# Mutations in a minibinder against a SnoaL-like domain

A tryptophan, the largest of the amino acids, sits on one of the strands that make up this site, with phenylalanines, valines and a few charged residues for company. The target was a SnoaL-like domain-containing protein from Actinomycetes, and the binder was a helical miniprotein of 65 residues. All structures and binding effects described here were computed, and none was measured.

Target sequence: MWTKQRFLEFVKTLNSQDWEELAAQFMAEELLVHTPGDGKLVGRRNFLDLFFIPMHNGVEEYFHPKTLVLDEPWLFVEAVLEYRCVRDHPTFPVQALNAGTTLWVDYFFLYGFTGDRIASLKAVRYDGRLTDTPAGITPGLGSRLPSTITEG

Starting binder sequence: MMTNQEAAERLFDALDEAKSLEEFEKATDKILKEGEESTDDEEIIKKQYYIASHFLRFARKHFNK

Modelled complex:
């Protein structure tokens, strides 16, 4: 059974950039994923191999939840995703990214749960906003910029 | 009865298919009317409108560029 606390544990694991651990701990083996413009992916292994790991080649991701609407077995999330590019990624799904930039993207997510696992994930986004990544950012420490979280 | 999960999924699909804000707003109105017709439970209807309000806010950003 999912709680807001369990979702925040998922976010903390995501923000540590450990994609295999994130999937192993929080995702169902037969995960269904719909991403904007990228179609459907079936299976946790397919999601990791075909989408999630490749998109992070040279790119760190930090998930900043803003609104949580939990109604087990589903969760609606509004979030800002921070993508720090540390090595050029010309085929990044949202847009090409160059080392030294950070892309900020507003997302809605719809999670469906089975037991303690995410069984389905749908996402929509709109255009991102690029900024320079400040010098001296330590990889893996998470966002230096505060986000506003609605604790609903 | 249209569940809150079904309403959210239909709103997501409508947003993904819409070519304009007006098209999404029309689809949202249809989904909400179908939800209202599917139940007398005011709390379910209120939650569906609440969910739709988040999708509409997102759509306004999406199509406003």
């Amino acid at each position: 059974m999912w709680t807001k606390q369990r979702f925040l544990e998922f976010v903390k694991t995501l923000n540590s950039q450990d994609w295999e651990e994130l999937a192993a701990q929080f995702m169902a083996e037969e995960l269904l994923v719909h991403t904007p413009g990228d179609g459907k992916l079936v299976g946790r292994r397919n999601f990791l191999d075909l989408f999630f790991i490749p998109m992070h080649n040279g790119v760190e991701e930090y998930f900043h939840p803003k609104t949580l609407v939990l109604d087990e077995p589903w969760l609606f999330v509004e979030a800002v995703l921070e993508y720090r590019c540390v090595r050029d990624h010309p085929t990044f799904p949202v847009q090409a990214l160059n080392a030294g930039t950070t892309l900020w993207v507003d997302y809605f997510f719809l999670y469906g749960f089975t037991g303690d696992r995410i069984a389905s994930l749908k996402a929509v986004r709109y255009d991102g906003r690029l900024t320079d990544t400040p010098a001296g950012i330590t990889p893996g420490l998470g966002s230096r910029l505060p986000s506003t979280i609605t604790e609903g | 009865m249209m569940t809150n999960q079904e309403a959210a999924e239909r709103l997501f699909d409508a947003l993904d298919e819409a070519k304009s804000l007006e098209e999404f707003e029309k689809a949202t109105d249809k989904i909400l009317k179908e939800g209202e017709e599917s139940t007398d439970d005011e709390e379910i209807i209120k939650k569906q409108y609440y969910i739709a309000s988040h999708f509409l806010r997102f759509a306004r950003k999406h199509f406003n560029k």

The starting design served as the first lead, although it could not be placed on the target with confidence. Each candidate was a single mutation of the current lead and was compared with it.

## F58W

F58W, in the binder's third helix, was predicted to leave binding essentially unchanged. Neither phenylalanine nor the larger tryptophan gave a reliable placement on the target, so there were no contacts to compare. The starting design remained the lead.

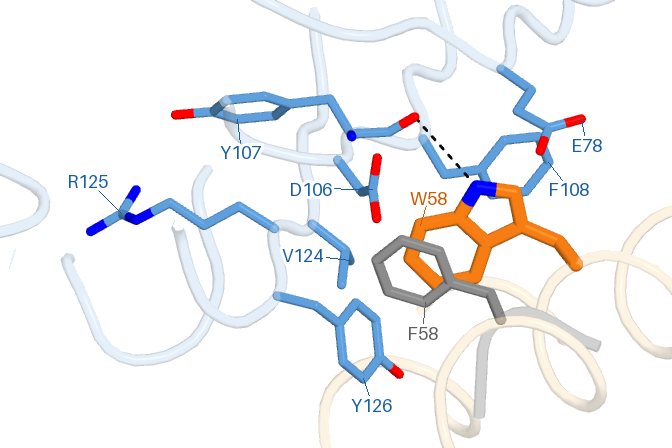
F58W near target Phe108, Val124 and Tyr126, with the old side chain in gray, the new one in orange and target residues in blue. Each close-up shows one of several predicted models, with close polar atoms joined by dashes; the discussion ignores those that don't recur across predictions.

## F58A

With F58A, predicted affinity was much higher. The previously unplaced binder now had a defined position, with its Ala58 against target Phe108 and Tyr126. Since both aromatic residues had left the placement uncertain, the likely explanation was space: a methyl group could let the helix approach the target's rings where a bulky side chain could not. This candidate became the current lead.

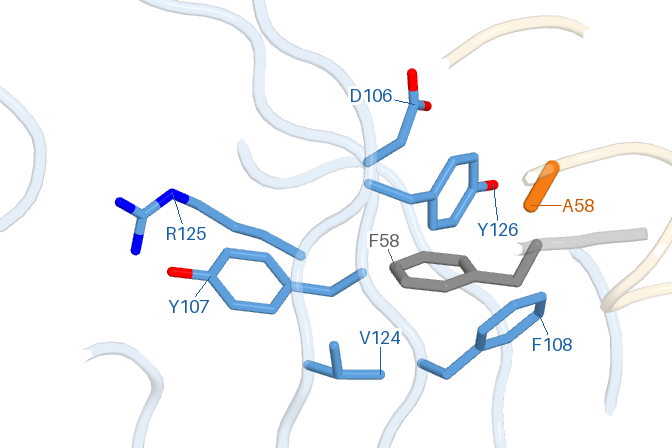
F58A beside target Asp106, Phe108, Val124 and Tyr126.

## R57Q

R57Q, also in the third helix, was predicted to impair binding. The binder's Arg57 had formed a salt bridge with target Glu78, despite lying near the like charge of target Lys66. Neutral glutamine made no lasting contact, and the binder moved. Its first helix picked up contacts with target Trp74 and Val124, while its Tyr50 left Val69, its Ile51 left Phe76, and its His54 traded Thr67 for Val69. The salt bridge may have helped hold the third helix in place. The mutation was dropped.

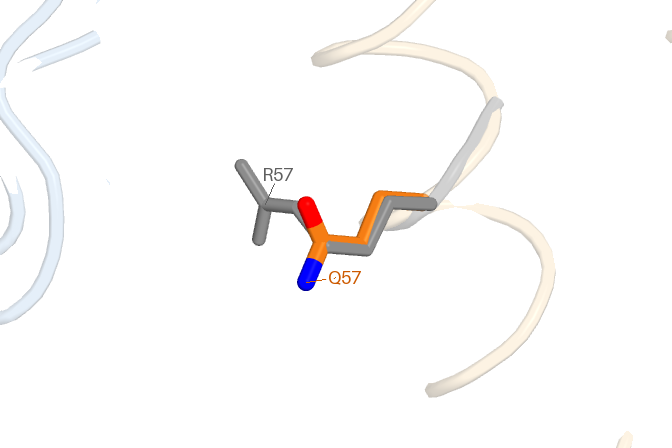
R57Q, with the old binder superimposed on the new pose and no target residue near enough to draw.

## H54S

Replacing the binder's His54 with serine, H54S, was predicted to diminish binding sharply. The histidine had rested against target Thr67 and Phe108. Serine instead touched Phe76 and formed a hydrogen bond with Glu78, and among other changes the binder's Phe12 lost target Ala123. A small hydroxyl probably could not replace the surface covered by a ring, even with a new hydrogen bond. His54 stayed.

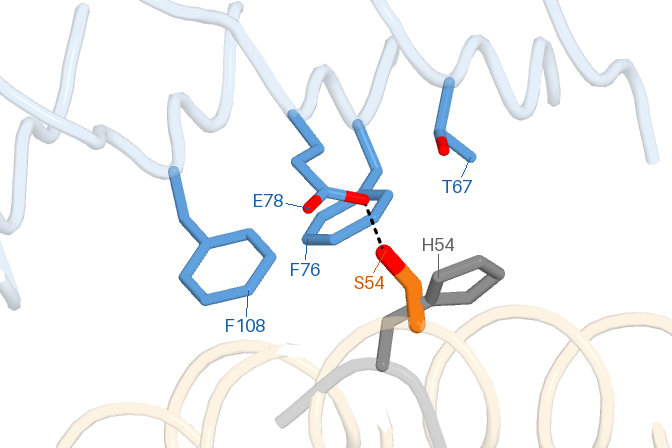
H54S among target Thr67, Phe76, Glu78 and Phe108.

## Q5D

Q5D, near the start of the binder's first helix, was predicted to be very harmful. Gln5 had lain against target Trp74, whereas with aspartate the binder could no longer be placed reliably. Aspartate is both shorter and negatively charged, and this candidate alone could not separate the two effects. It was discarded.

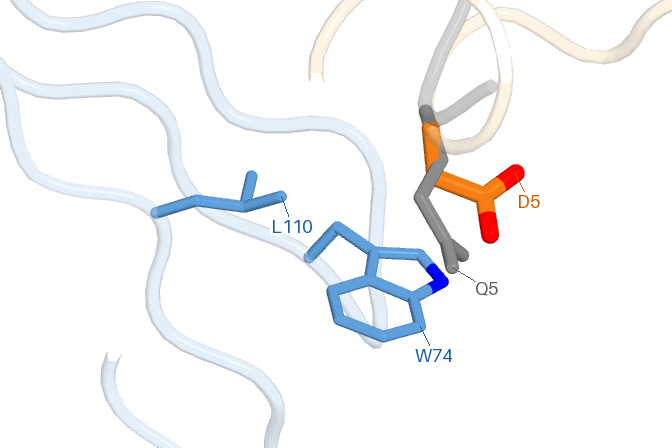
Q5D next to target Trp74 and Leu110.

## Q5E

Predicted affinity was far lower with Q5E. Glutamate is nearly the same shape as glutamine and still touched target Trp74, so the contacts did not explain the drop. Taken together, the two acidic variants pointed to charge, perhaps because a carboxylate is costly to shield from water beside an aromatic ring. The lead kept Gln5.

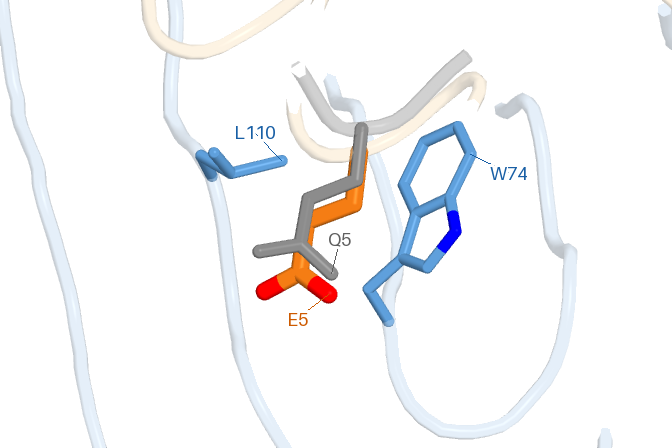
Q5E next to target Trp74 and Leu110.

## K47R

K47R, in the binder's third helix, was predicted to diminish binding. Lysine and arginine both touched target Val69, and both carry a positive charge. The broader tip of arginine may have fitted less well, but the contacts offered no clear reason. Lys47 was retained.

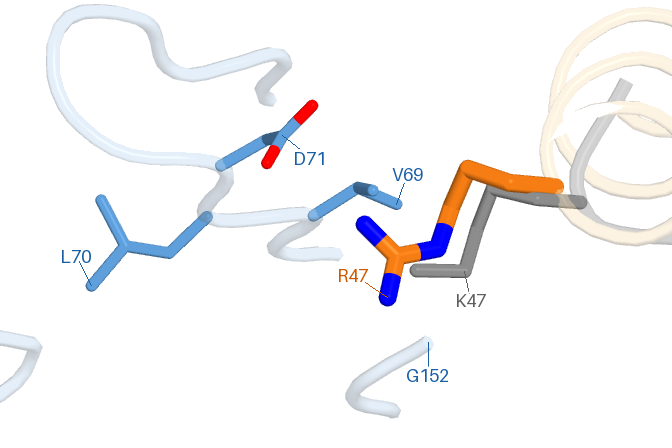
K47R near target Val69, Leu70, Asp71 and Gly152.

## R57I

For R57I, predicted affinity was lower. Isoleucine gave up the salt bridge to target Glu78 and found no stable partner. The binder's first helix gained contacts with target Trp74 and Val124, but its Ile51 lost Phe76 and its His54 lost Phe108. A polar and a hydrophobic replacement had now fared similarly, suggesting that the charge or reach of Arg57 mattered in this lead, which stayed unchanged.

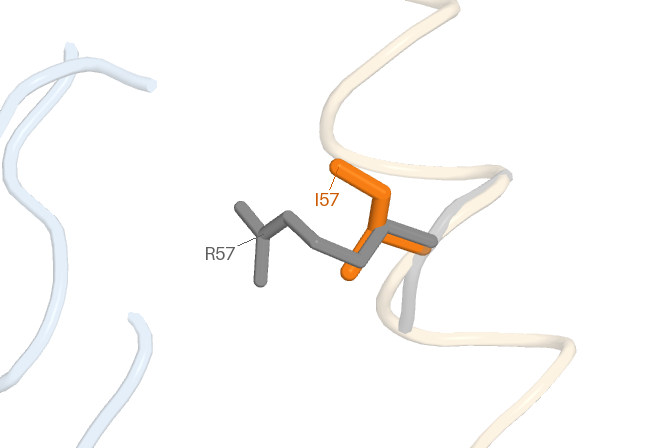
R57I, with the old binder overlaid on the new pose and no target residue within drawing range.

## F55M

F55M was predicted to boost binding greatly. Methionine, in the binder's third helix, touched the same target residues as phenylalanine had, Phe76 and Phe108. Around it, the binder's Asp16 reached target Val124, its Lys47 reached Trp74, and its His54 moved from Phe108 to Phe76. A flexible hydrophobic chain could plausibly adapt to the two target rings better than a rigid ring, letting its neighbors settle. The current lead now carried F58A and F55M.

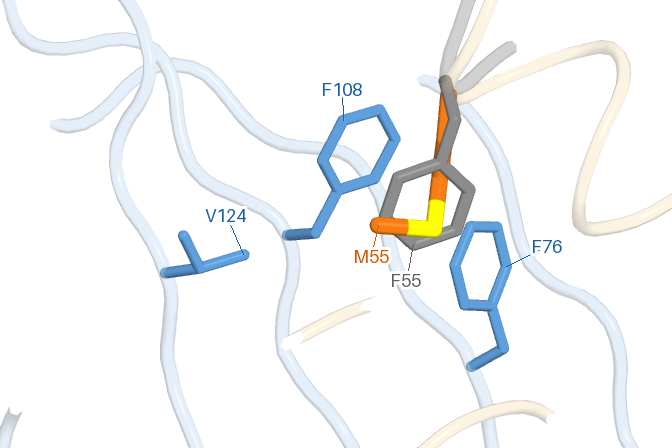
F55M with target Phe76, Phe108 and Val124.

## M55W

Tryptophan at the same position, M55W, was predicted to impair binding severely. The methionine contacts with target Phe76 and Phe108 gave way to a complex with no dependable arrangement. The double ring was probably too bulky for a space that had accepted phenylalanine and favored methionine. Met55 stayed.

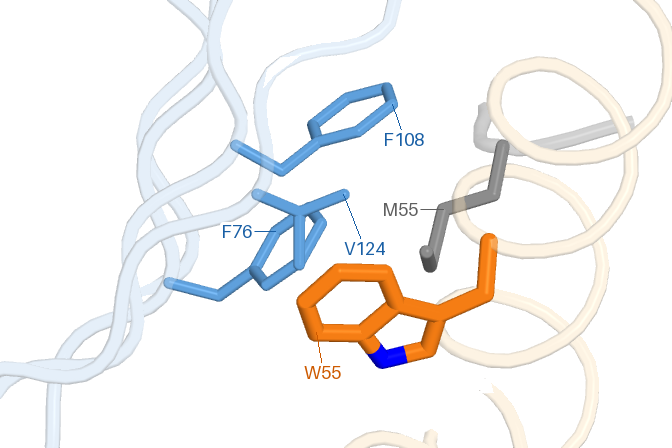
M55W with target Phe76, Phe108 and Val124.

## D16M

D16M, in the binder's first helix, gave a much lower predicted affinity. Aspartate had touched only target Val124, while methionine also reached His34 and Lys122. The binder shifted, however: its Asn4 lost target Trp74, its Ala8 traded Leu110 for Trp74, and its Lys47 lost Val69. A new salt bridge from binder Lys61 to target Glu78 did not compensate. The extra reach seemed to come at the expense of the wider fit, and the candidate was set aside.

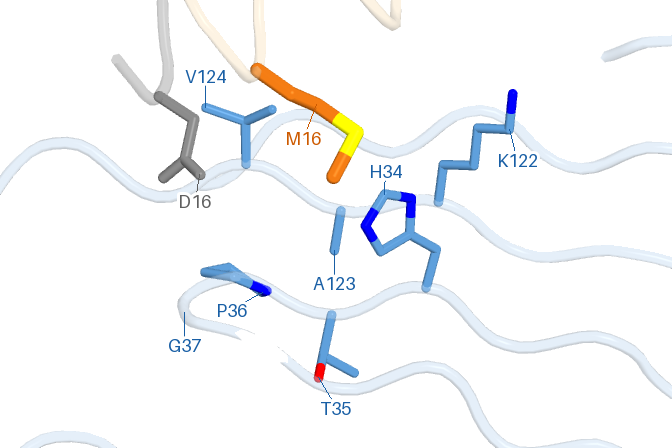
D16M near target His34, Pro36, Lys122 and Val124.

## L15V

The first-helix mutation L15V was predicted to be harmful. Leucine had touched target Phe108 and Val124, whereas valine touched Val124 and Tyr126. Binder Ile51 gained target Val69 and binder Lys61 paired with Asp106, but the contacts that Asp16, Lys47 and His54 had acquired with F55M disappeared. Valine branches close to the backbone, which suits helices poorly and may have disturbed the fit. The lead did not change.

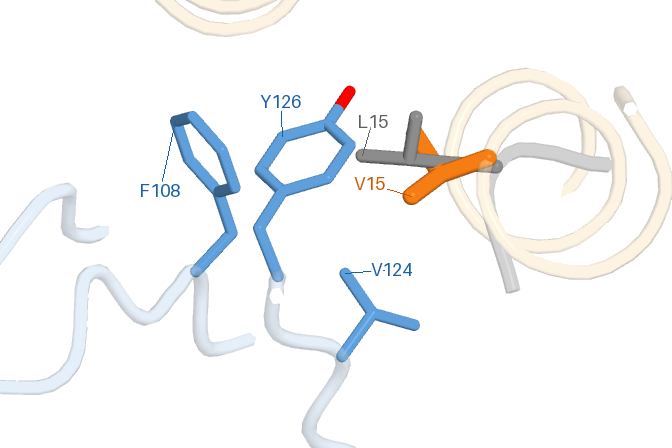
L15V facing target Phe108, Val124 and Tyr126.

## M55R

M55R was predicted to diminish binding drastically. Where methionine had nestled against target Phe76 and Phe108, arginine held no consistent contact, and the binder adopted another pose. Arginine is also long and flexible, so the result suggested that this position needed a nonpolar group as well as flexibility. The mutation was rejected.

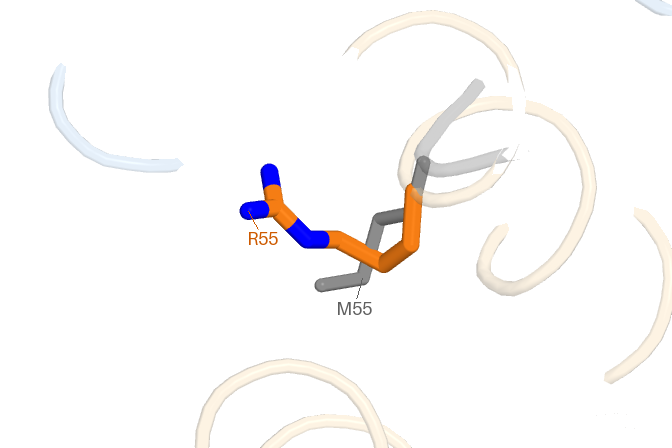
M55R, with the old binder superimposed on the new pose and no target residue close enough to show.

## K65L

At the binder's last residue, in a loop, K65L lowered predicted affinity. Lysine had formed a salt bridge with target Asp127, and leucine had no regular partner. Binder Asp16 gained a hydrogen bond to the backbone of target Gly37, which apparently did not offset the lost charge pair. Lys65 was kept.

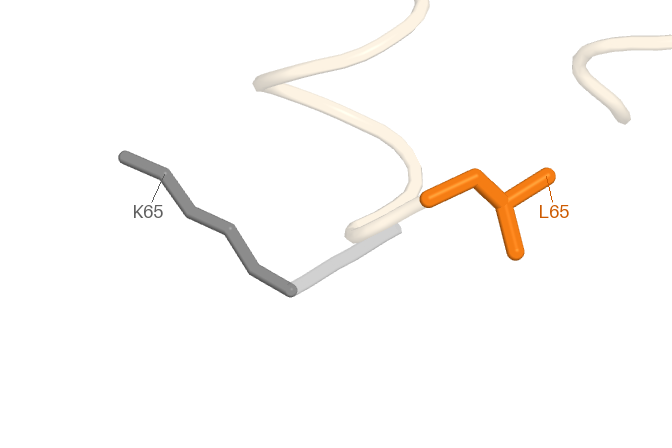
K65L, with the old binder overlaid on the new pose and no target residue near enough to appear.

## K47L

K47L was predicted to impair binding strongly. Leucine touched the same target residues as lysine: Val69, Asp71 and Trp74. The losses lay farther off, where binder Phe12 left target Ala123, His62 lost a hydrogen bond to the backbone of Tyr126, and Lys65 lost its salt bridge to Asp127. Removing a positive charge beside Asp71 may have contributed, but arginine had also fallen short, so lysine's slender shape probably mattered too. The lead stood.

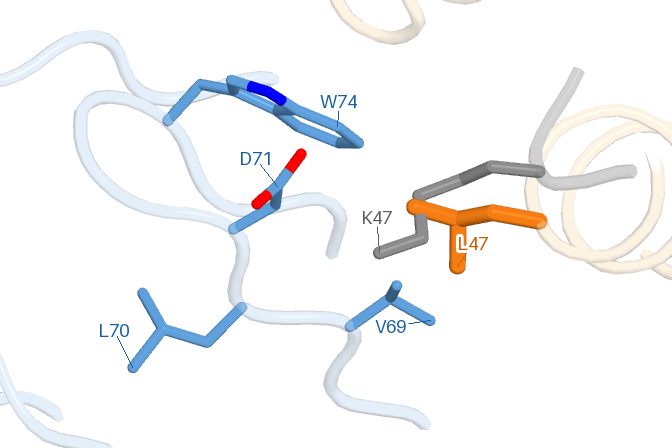
K47L beside target Val69, Leu70, Asp71 and Trp74.

## D16L

Predicted affinity was far lower for D16L. Like methionine, leucine added target His34 and Lys122 to the Val124 contact of aspartate. The binder's first helix rearranged its contacts: Asn4 traded target Trp74 for a hydrogen bond to Asp71, Gln5 reached Pro73, Ala8 moved from Leu110 to Trp74, and Leu15 lost Phe108. Both larger hydrophobic residues thus appeared to unseat this helix, and Asp16 was retained.

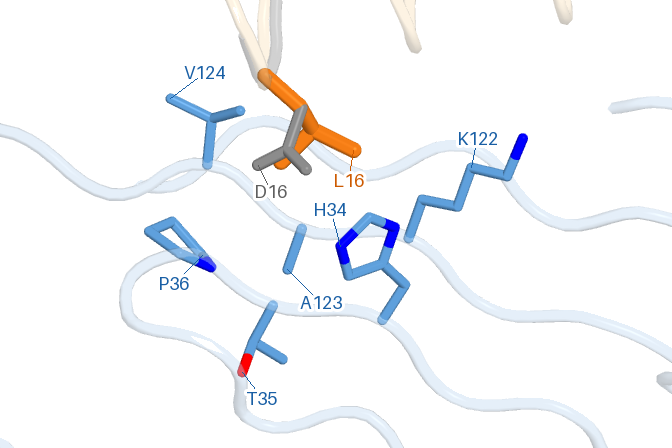
D16L near target His34, Pro36, Lys122 and Val124, with the old binder superimposed on the new pose.

## L15A

L15A was predicted to improve binding. Alanine kept leucine's contact with target Val124 and gave up Phe108. Binder Tyr50 gained target Thr67, while Asp16 lost Val124, His54 lost Phe76, and Arg57 lost its salt bridge to Glu78. These changes did not readily explain a gain. Nor did size alone, since valine had done worse than leucine, but alanine may have eased crowding while favoring the helix as valine does not. L15A joined F58A and F55M in the current lead.

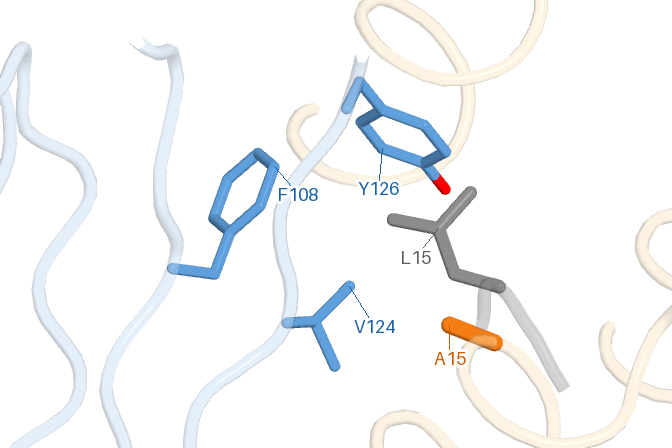
L15A facing target Phe108, Val124 and Tyr126.

## A59I

A59I, in the binder's third helix, was predicted to be highly harmful. Alanine had touched target Tyr126, and isoleucine reached Phe108 as well. Binder His54 regained target Phe76 and Lys65 paired with Asp127, but Phe12 lost Ala123, Tyr50 lost Thr67, and His62 lost Tyr126. As at neighboring position 58, added bulk probably kept the helix from seating closely. Ala59 stayed.

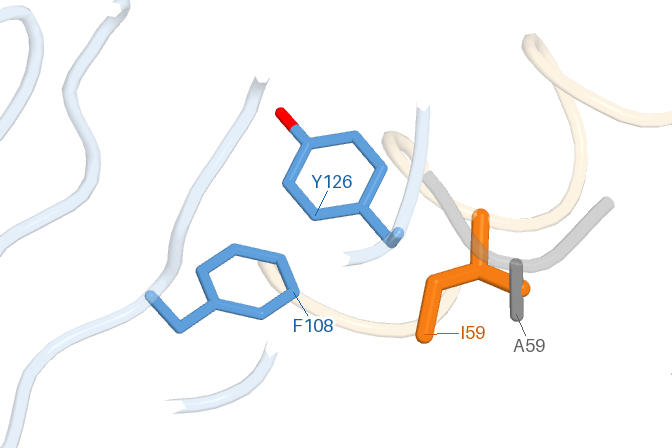
A59I against target Phe108 and Tyr126.

## The resulting design

The best design overall carried F58A, F55M and L15A. Its predicted affinity was far higher than that of the start, and its interface was modelled with confidence.

Final binder sequence: MMTNQEAAERLFDAADEAKSLEEFEKATDKILKEGEESTDDEEIIKKQYYIASHMLRAARKHFNK

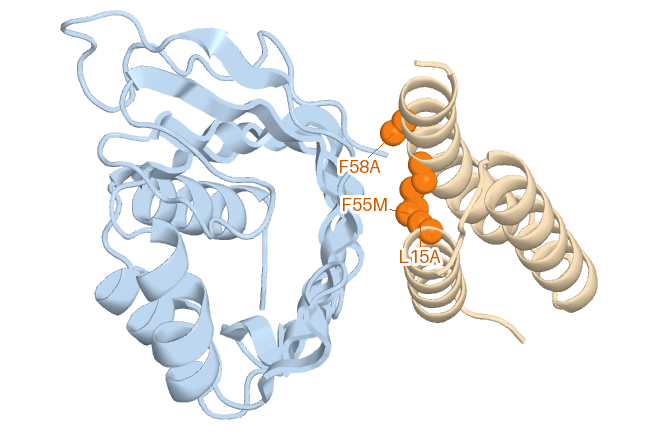
The whole final complex, with the target in pale blue, the binder in pale orange and the side chains that differ from the start as orange spheres.

## What the predictions favored against this target

The modelled interface laid the binder's first and third helices across a largely hydrophobic set of target strands. Binder Phe12, which was never mutated, had the broadest reach, touching target Phe76, Phe108 to Leu110, and Lys122 to Val124. Beside it, binder Ala8 and Glu9 met target Leu110, and Asp13 formed a salt bridge with Lys122. In the third helix, Tyr50 and Ile51 covered target Val69 and its surroundings, while His62 met Tyr126 and Asp127.

Around target Phe108, Val124 and Tyr126, the predictions favored small side chains, with alanine at binder positions 15, 58 and 59. Against target Phe76 and Phe108, they favored flexible, nonpolar methionine at position 55. Near target Trp74 they preferred neutral glutamine at position 5 and lysine at 47, and by target Thr67 they preferred histidine to serine at 54. Arg57 and Lys65 outperformed uncharged replacements in earlier leads, although their salt bridges were absent from the final interface.

The predictions argued against acidic residues at binder position 5, valine at 15, larger hydrophobic residues at 16, tryptophan or arginine at 55, and bulk at 58 or 59. Extra contacts at a mutated residue repeatedly came with lower predicted affinity, so the side chains to favor were those that appeared to let both helices sit well together.